Side-chain changes in a minibinder against a DUF4364 family protein

The target was a DUF4364 family protein from Bacillota, possibly a single domain of it: MIVNVEREPELSLYYLGSVLLKILKSKKVIPIDVLFQEIQNQLKRKIHVDFLYYALDWLFLLSLIKIEEGKVYYENKRTNSAQNQTF

The starting design was an 84-residue minibinder: SMGKEIMEKAEIVKKRMEKEPDKEAARIFLKVVKIAAEGIDKGLSPEEIVEEIKRRLKDENSVLVSIFAGLFGVAFKEKLEQLQ

A model of the two together, with the target as the first chain:
Amino acid sequence: MIVNVEREPELSLYYLGSVLLKILKSKKVIPIDVLFQEIQNQLKRKIHVDFLYYALDWLFLLSLIKIEEGKVYYENKRTNSAQNQTF
Amino acid sequence: SMGKEIMEKAEIVKKRMEKEPDKEAARIFLKVVKIAAEGIDKGLSPEEIVEEIKRRLKDENSVLVSIFAGLFGVAFKEKLEQLQ
């Protein structure tokens, strides 16, 4: 049995998410098209761009990134500490 | 609360998704967001929320549910690490 991205999407998406976060943590800002190309280079395969956008949606919803002018900015712990205090 | 903030931001995501050609994926994703937001406000762990998503959406496309839950799990674990 072959273990690959199309047969085990949960495993591939954990890997996609970890690669995505690694790239974002290593760079202060990255254009979305460069990010998409870099992810595919590290995965050694093409992915549908929709999966990148769903991953970015989750990071946006959790306030881990912001997106401006086609660039992704990774929000560090400095910007998050005050938001979760209270109560 | 974090869950309330997530749902407020979800309105922005929902408007983008109104243009998605795959309406089933967009619909399922928004359901996953709601379950996740509720679980976060209840204090559930990432793993508990992933299980709740799969349980509540067992009648939906299981591949899509697993994809969206998995992406949430990675993102929420990162969020929790930042809050430490």

The site was mostly helical. One target stretch presented the aromatic and aliphatic side chains F51, Y54, W58, F60, L61 and L62, with the acidic D57 among them, and another contributed L13, G17, L21 and K25. The binder met this surface with helices 1, 2 and 4. Every structure and outcome described here, including each statement about binding, was computed rather than measured.

Each variant was built on the best design so far, called the reference, and compared with it. Changes always refer to binder residues.

The first variant, V63T, was level with the starting design by the score. This helix 4 position made no consistent contact with the target as either valine or threonine. The two have nearly the same shape, and the added hydroxyl found no steady partner on the target. The change was not kept.

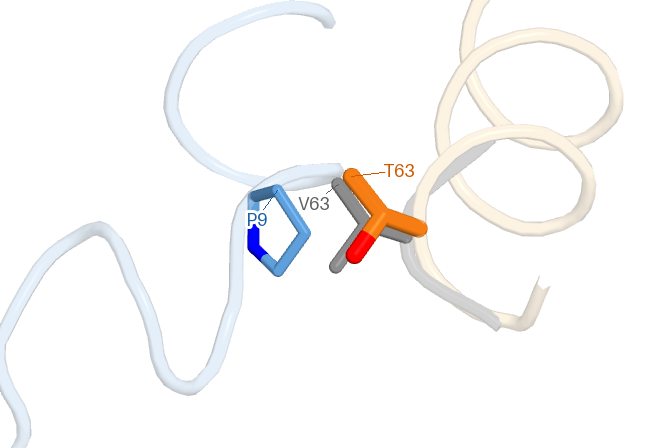
V63T is shown near target P9, with the old side chain in gray, the new one in orange and the target in blue. Here and below, any dashes link polar atoms that lie close in one sampled model; some don't hold up in repeat predictions, and the text doesn't count them.

V32S, in helix 2, was predicted to bind more tightly. Valine had rested against target W58, and serine still did, while binder F72 gained a contact with target L62. No hydrogen bond from serine to the target appeared. A smaller residue may have let the neighboring side chains settle better around the bulky tryptophan. This variant became the reference.

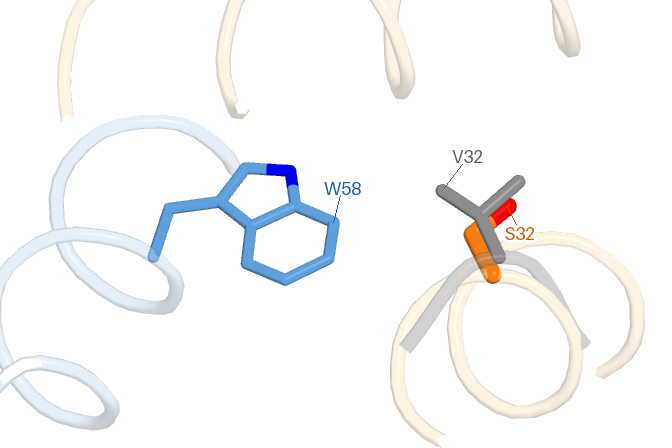
V32S is shown beside target W58.

F29V left predicted binding about the same. The helix 2 phenylalanine had spanned target Y54, D57, W58 and L61, whereas valine reached only Y54. Binder M17 also lost target Y54, and binder F72 lost target L62. However, binder L64 picked up target Y54, and binder F68 and A75 packed against target W58. This redistribution may have offset the missing ring. F29 was retained.

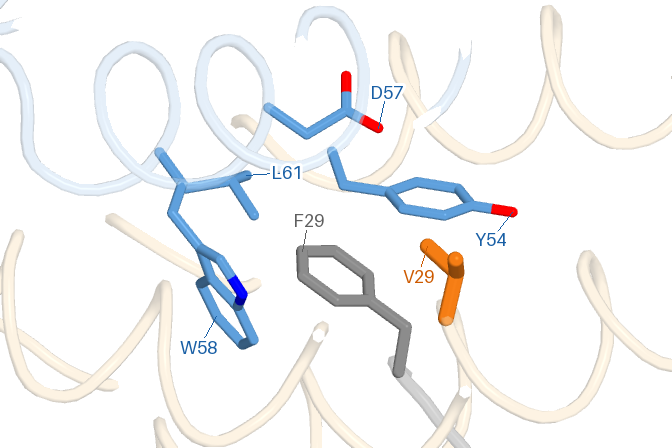
F29V is shown with target Y54, D57, W58 and L61.

F72T, in helix 4, also tied with the reference. Phenylalanine had touched target W58 and L62. Threonine gave up L62 but stayed against W58 and formed a hydrogen bond to it. Binder I6 gained target L62, although binder S32 and the backbone of binder F68 lost their interactions with the tryptophan. The new hydrogen bond plausibly made up for some lost packing, but the change was not adopted.

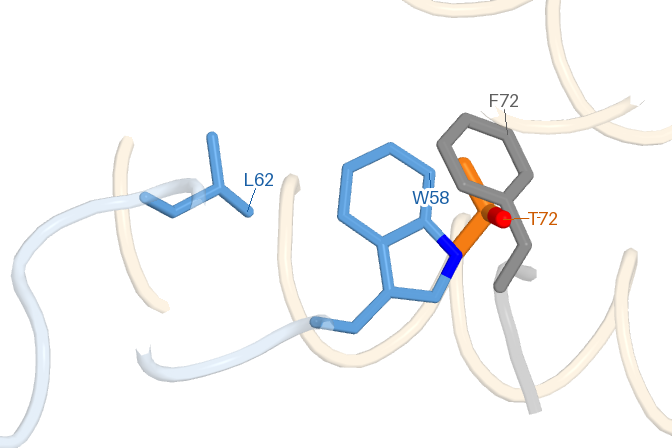
F72T is shown with target W58 and L62.

With S32A, the score was essentially unchanged. Alanine lay against target W58 just as serine had, while binder F29 lost its contact with target Y54. Since removing the hydroxyl cost nothing evident, the earlier gain over valine probably came from smaller size rather than polarity. Serine stayed in the reference.

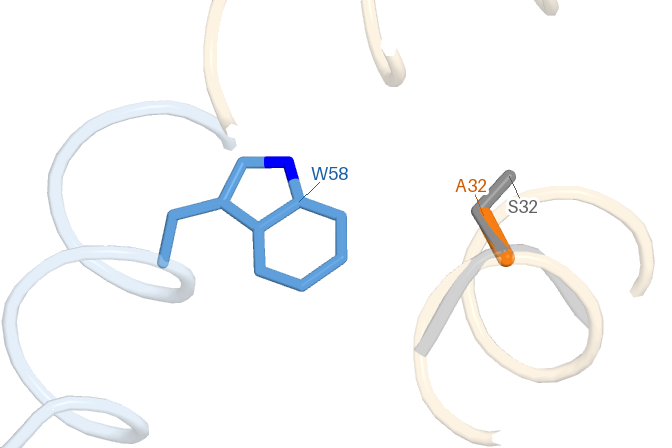
S32A is shown next to target W58.

F72L was inferior by the score and was discarded. Leucine kept the contact with target W58 but lost target L62, and binder F29 no longer touched target L61. Threonine had suffered both losses too, without a penalty, so they were not a sufficient explanation. One reading is that this position needed either a broad ring or a hydrogen bond to the tryptophan, and leucine offered neither.

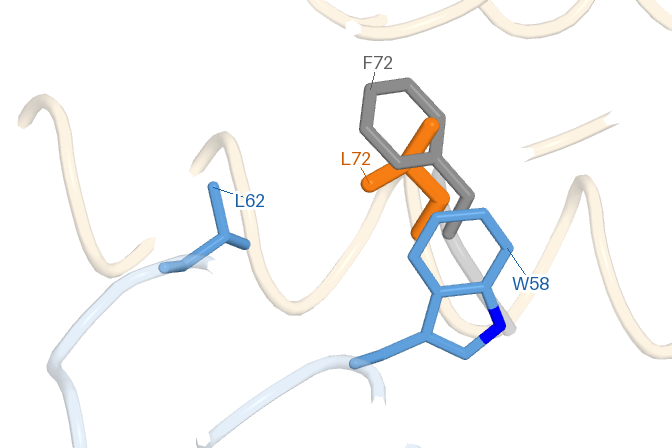
F72L is shown alongside target W58 and L62.

F68E made no appreciable difference to predicted binding. In helix 4, phenylalanine had packed against target Y54 while its backbone hydrogen-bonded to target W58. Glutamate lost the Y54 contact but also made a hydrogen bond to W58, and binder L71 and A75 came into contact with that ring. A charge is usually costly among hydrophobic residues, so the hydrogen bond and the extra packing may explain why it was tolerated. F68 remained.

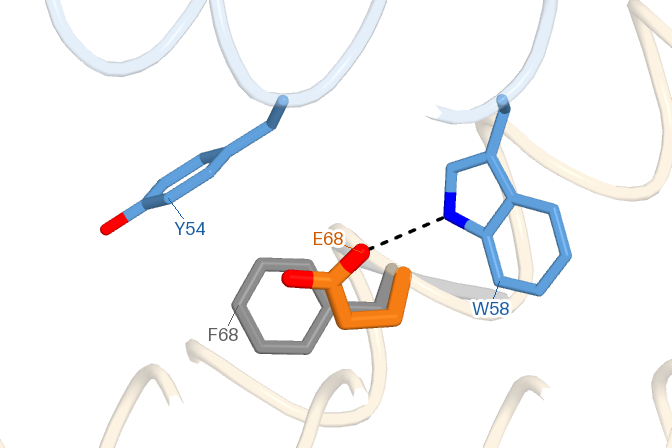
F68E is shown with target Y54 and W58.

F76N was predicted to bind more weakly. This helix 4 phenylalanine had lain against target L62, which asparagine only grazed. Binder A75 gained a contact with target W58, evidently not enough to compensate. A small polar amide was probably a poor neighbor for a leucine side chain, which offers it no hydrogen bond. The change was dropped.

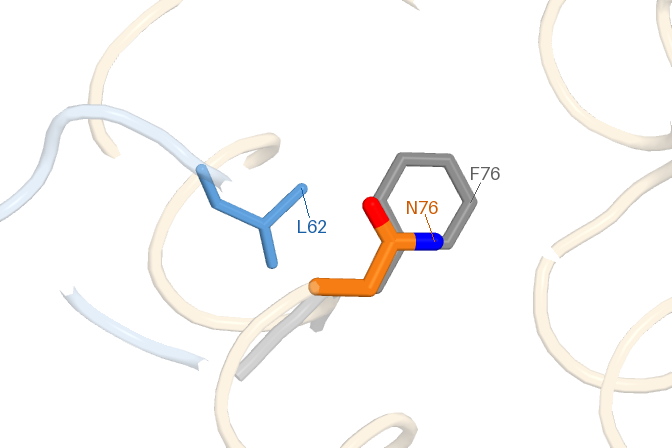
F76N is shown near target L62.

L83Y, at the end of helix 4, was inferior to the reference by the score and was likewise dropped. Neither leucine nor tyrosine touched the target consistently, and no other contacts shifted, so the contacts did not explain this result.

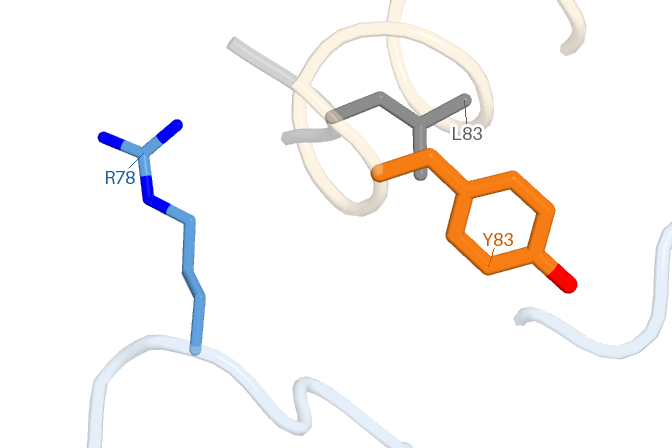
L83Y is shown near target R78.

For F76L, the prediction matched that of the reference. Leucine only brushed target W58 and L62, where phenylalanine had packed against L62. Nearby contacts were rearranged, with binder I6 gaining target W58 and binder S32 losing it, for example. Leucine and asparagine both made only marginal contact, yet only asparagine was penalized, which suggested that hydrophobic character mattered more here than an aromatic ring. F76 was kept.

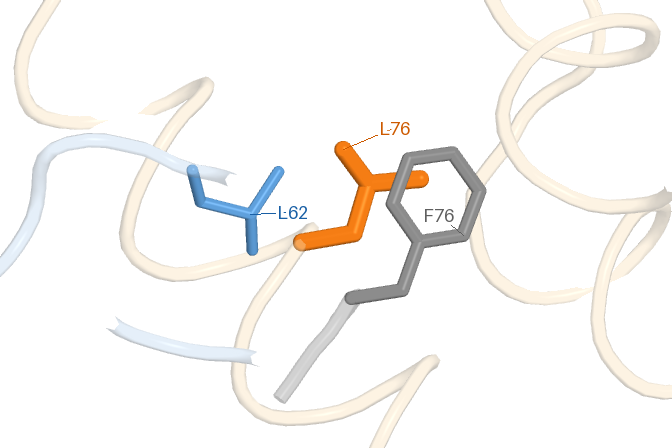
F76L is shown beside target L62.

F68M was neutral by the score and was not taken forward. Methionine reproduced both the packing against target Y54 and the backbone hydrogen bond to target W58, and binder A75 gained a contact with the tryptophan. A flexible hydrophobic chain could apparently stand in for the ring. Phenylalanine, glutamate and methionine had fared alike here, and all made a hydrogen bond to W58.

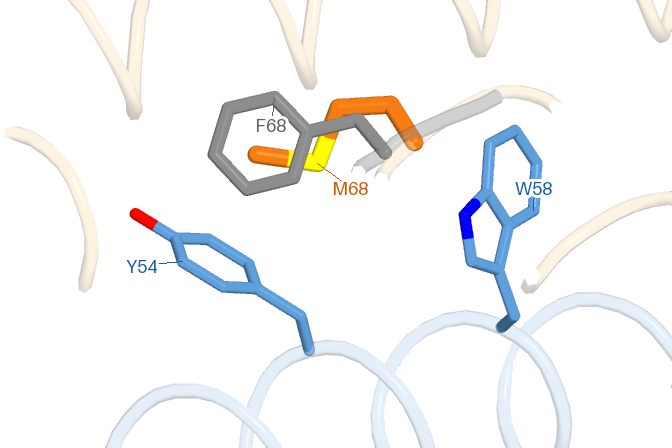
F68M is shown against target Y54 and W58.

V13I, in helix 1, was predicted to bind about as well as the reference. Isoleucine touched the same target residues as valine, namely D57, F60 and L61, so its extra carbon appeared to fit without reaching anything new. A close approach between like charges, binder E20 and target D50, disappeared with no evident benefit. Valine stayed.

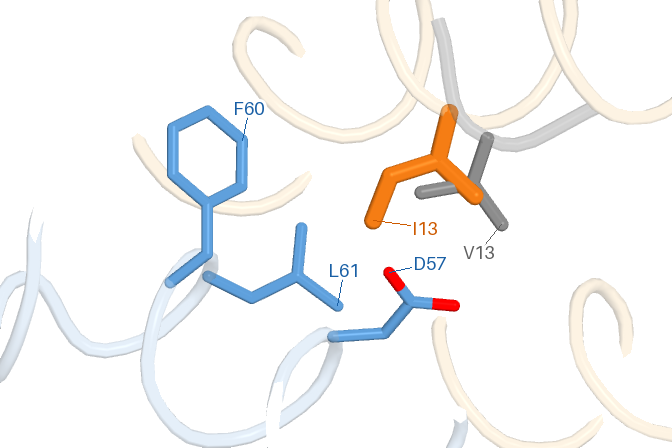
V13I is shown with target D57, F60 and L61.

K79I weakened predicted binding. The helix 4 lysine had done two jobs, laying its carbon chain against target L62 and L64 and hydrogen-bonding to the backbone of L62. Isoleucine preserved the packing but had no side-chain donor for that bond. In addition, binder F76 lost target L62, and binder Q82 lost both its contact with target L64 and its hydrogen bond to the backbone of target E75. The lysine had probably anchored this end of the helix, and it was retained.

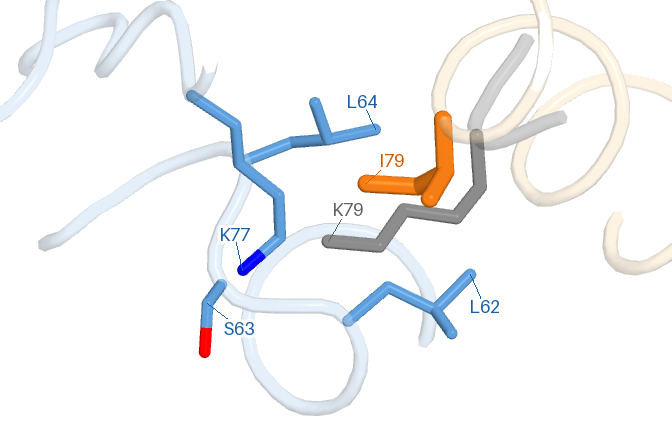
K79I is shown with target L62, S63, L64 and K77.

G39L, in helix 2, was superior by the score. Neither residue made a lasting contact with the target, and the only shift at the interface was that binder V74 lost target Y14, so the contacts did not account for the gain. Glycine is a poor helix former and leucine a good one, and the change may have steadied the binder's own fold. The design carrying V32S/G39L became the reference.

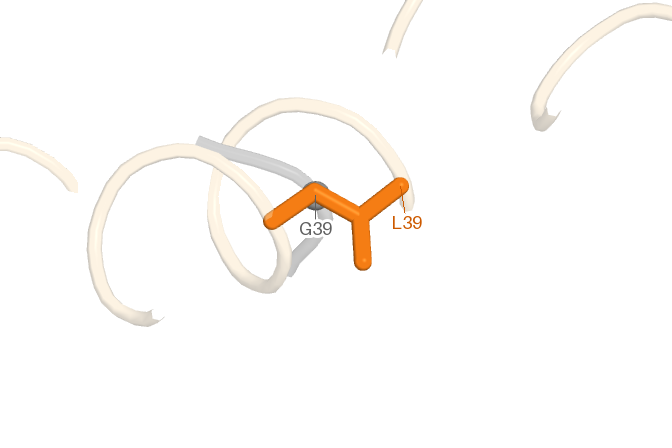
G39L is shown with no target residue close enough to be drawn.

L71R was predicted to bind far more weakly. Leucine, in helix 4, had nestled against target L16, Y54 and A55. Arginine kept L16 and A55 and formed hydrogen bonds to the backbone of target L13 and F51, but it lost Y54, and binder V74 lost target G17. Those bonds probably could not repay the cost of placing a long, charged side chain in a hydrophobic recess. The change was rejected.

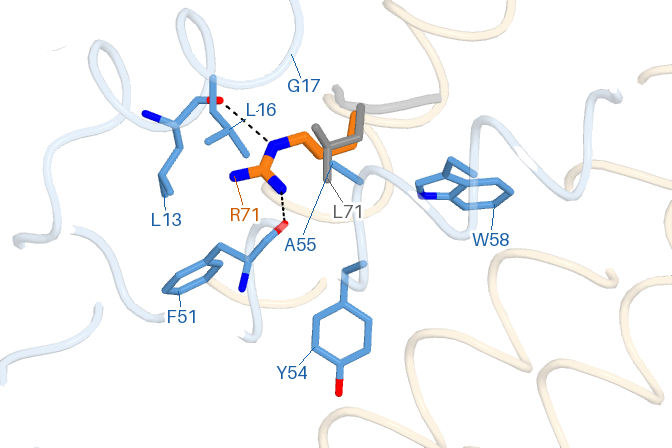
L71R is shown among target L13, L16, G17, F51, Y54, A55 and W58.

L71V scored on a par with the reference. Valine held on to target L16 and A55 and exchanged Y54 for G17 and W58, while the backbone of binder A26 gained a hydrogen bond to target Y54. Because valine also lost the tyrosine contact, the arginine penalty more likely arose from charge or bulk. The recess seemed to accept either aliphatic side chain, and leucine remained.

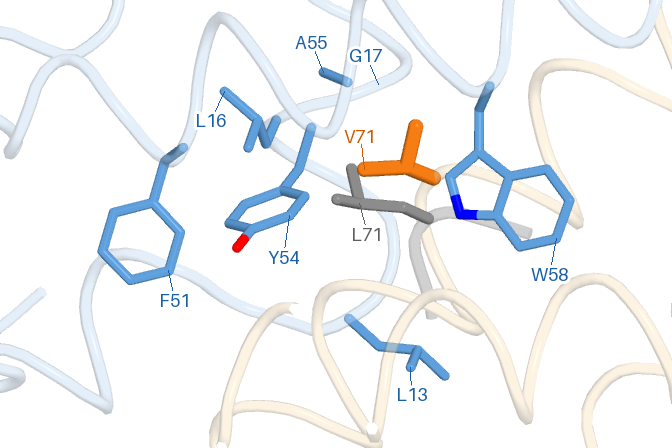
L71V is shown among target L13, L16, G17, F51, Y54, A55 and W58.

K9R, in helix 1, left predicted affinity essentially where it was. Lysine had packed against target F60 and L61 and made hydrogen bonds to S63 and the F60 backbone. Arginine preserved all of these and added some packing against S63. Both residues pair a long carbon chain with a hydrogen-bond donor at the tip, which probably made them interchangeable. Lysine was kept.

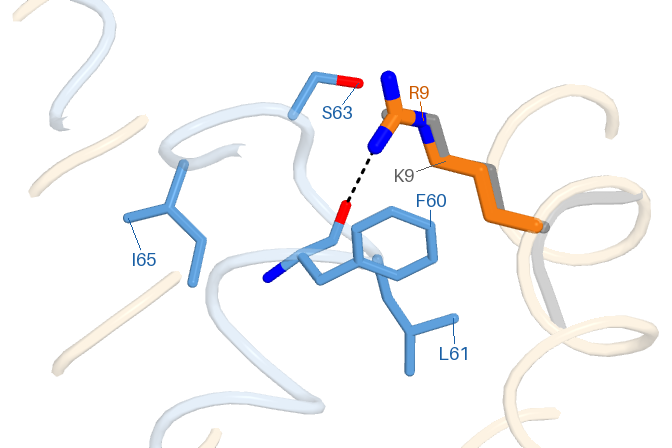
K9R is shown with target F60, L61, S63 and I65.

The best design overall carried V32S/G39L. It was far superior to the starting design by the score, and its interface was predicted with confidence.

Its sequence was: SMGKEIMEKAEIVKKRMEKEPDKEAARIFLKSVKIAAELIDKGLSPEEIVEEIKRRLKDENSVLVSIFAGLFGVAFKEKLEQLQ

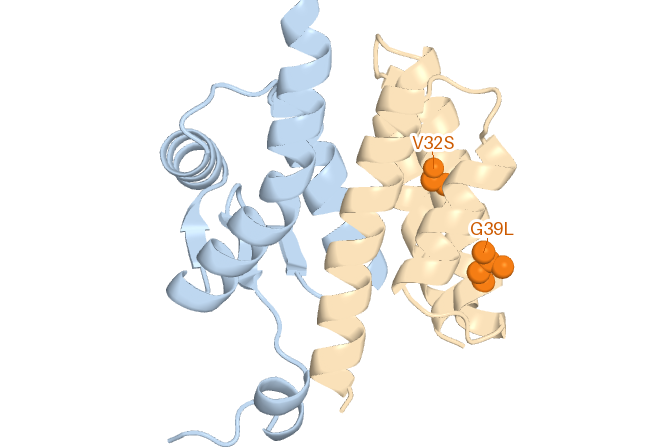
The whole final complex is shown with the target in pale blue, the binder in pale orange and the side chains that differ from the start as orange spheres.

For this target, the predictions favored a largely hydrophobic face built around target W58, which binder F29, S32, V33, A36 and F72 surrounded. They favored a small residue at binder position 32, an aliphatic one at 71 and a hydrophobic one at 76. Position 72 accepted phenylalanine or a hydrogen-bonding threonine, while positions 13, 29 and 68 tolerated the alternatives tried. Away from the interface, leucine was preferred to glycine at 39.

Around that core, the predictions favored long hydrogen-bond donors reaching the target backbone, with lysine or arginine at binder position 9 and lysine at 79. The modelled interface also held salt bridges from binder R16 to target D57 and from binder E78 to target K25, and hydrogen bonds from binder Q82, although these positions were never varied. Above all, the predictions argued against arginine in the hydrophobic recess at binder position 71. They also disfavored leucine at 72, asparagine at 76, isoleucine at 79 and tyrosine at 83.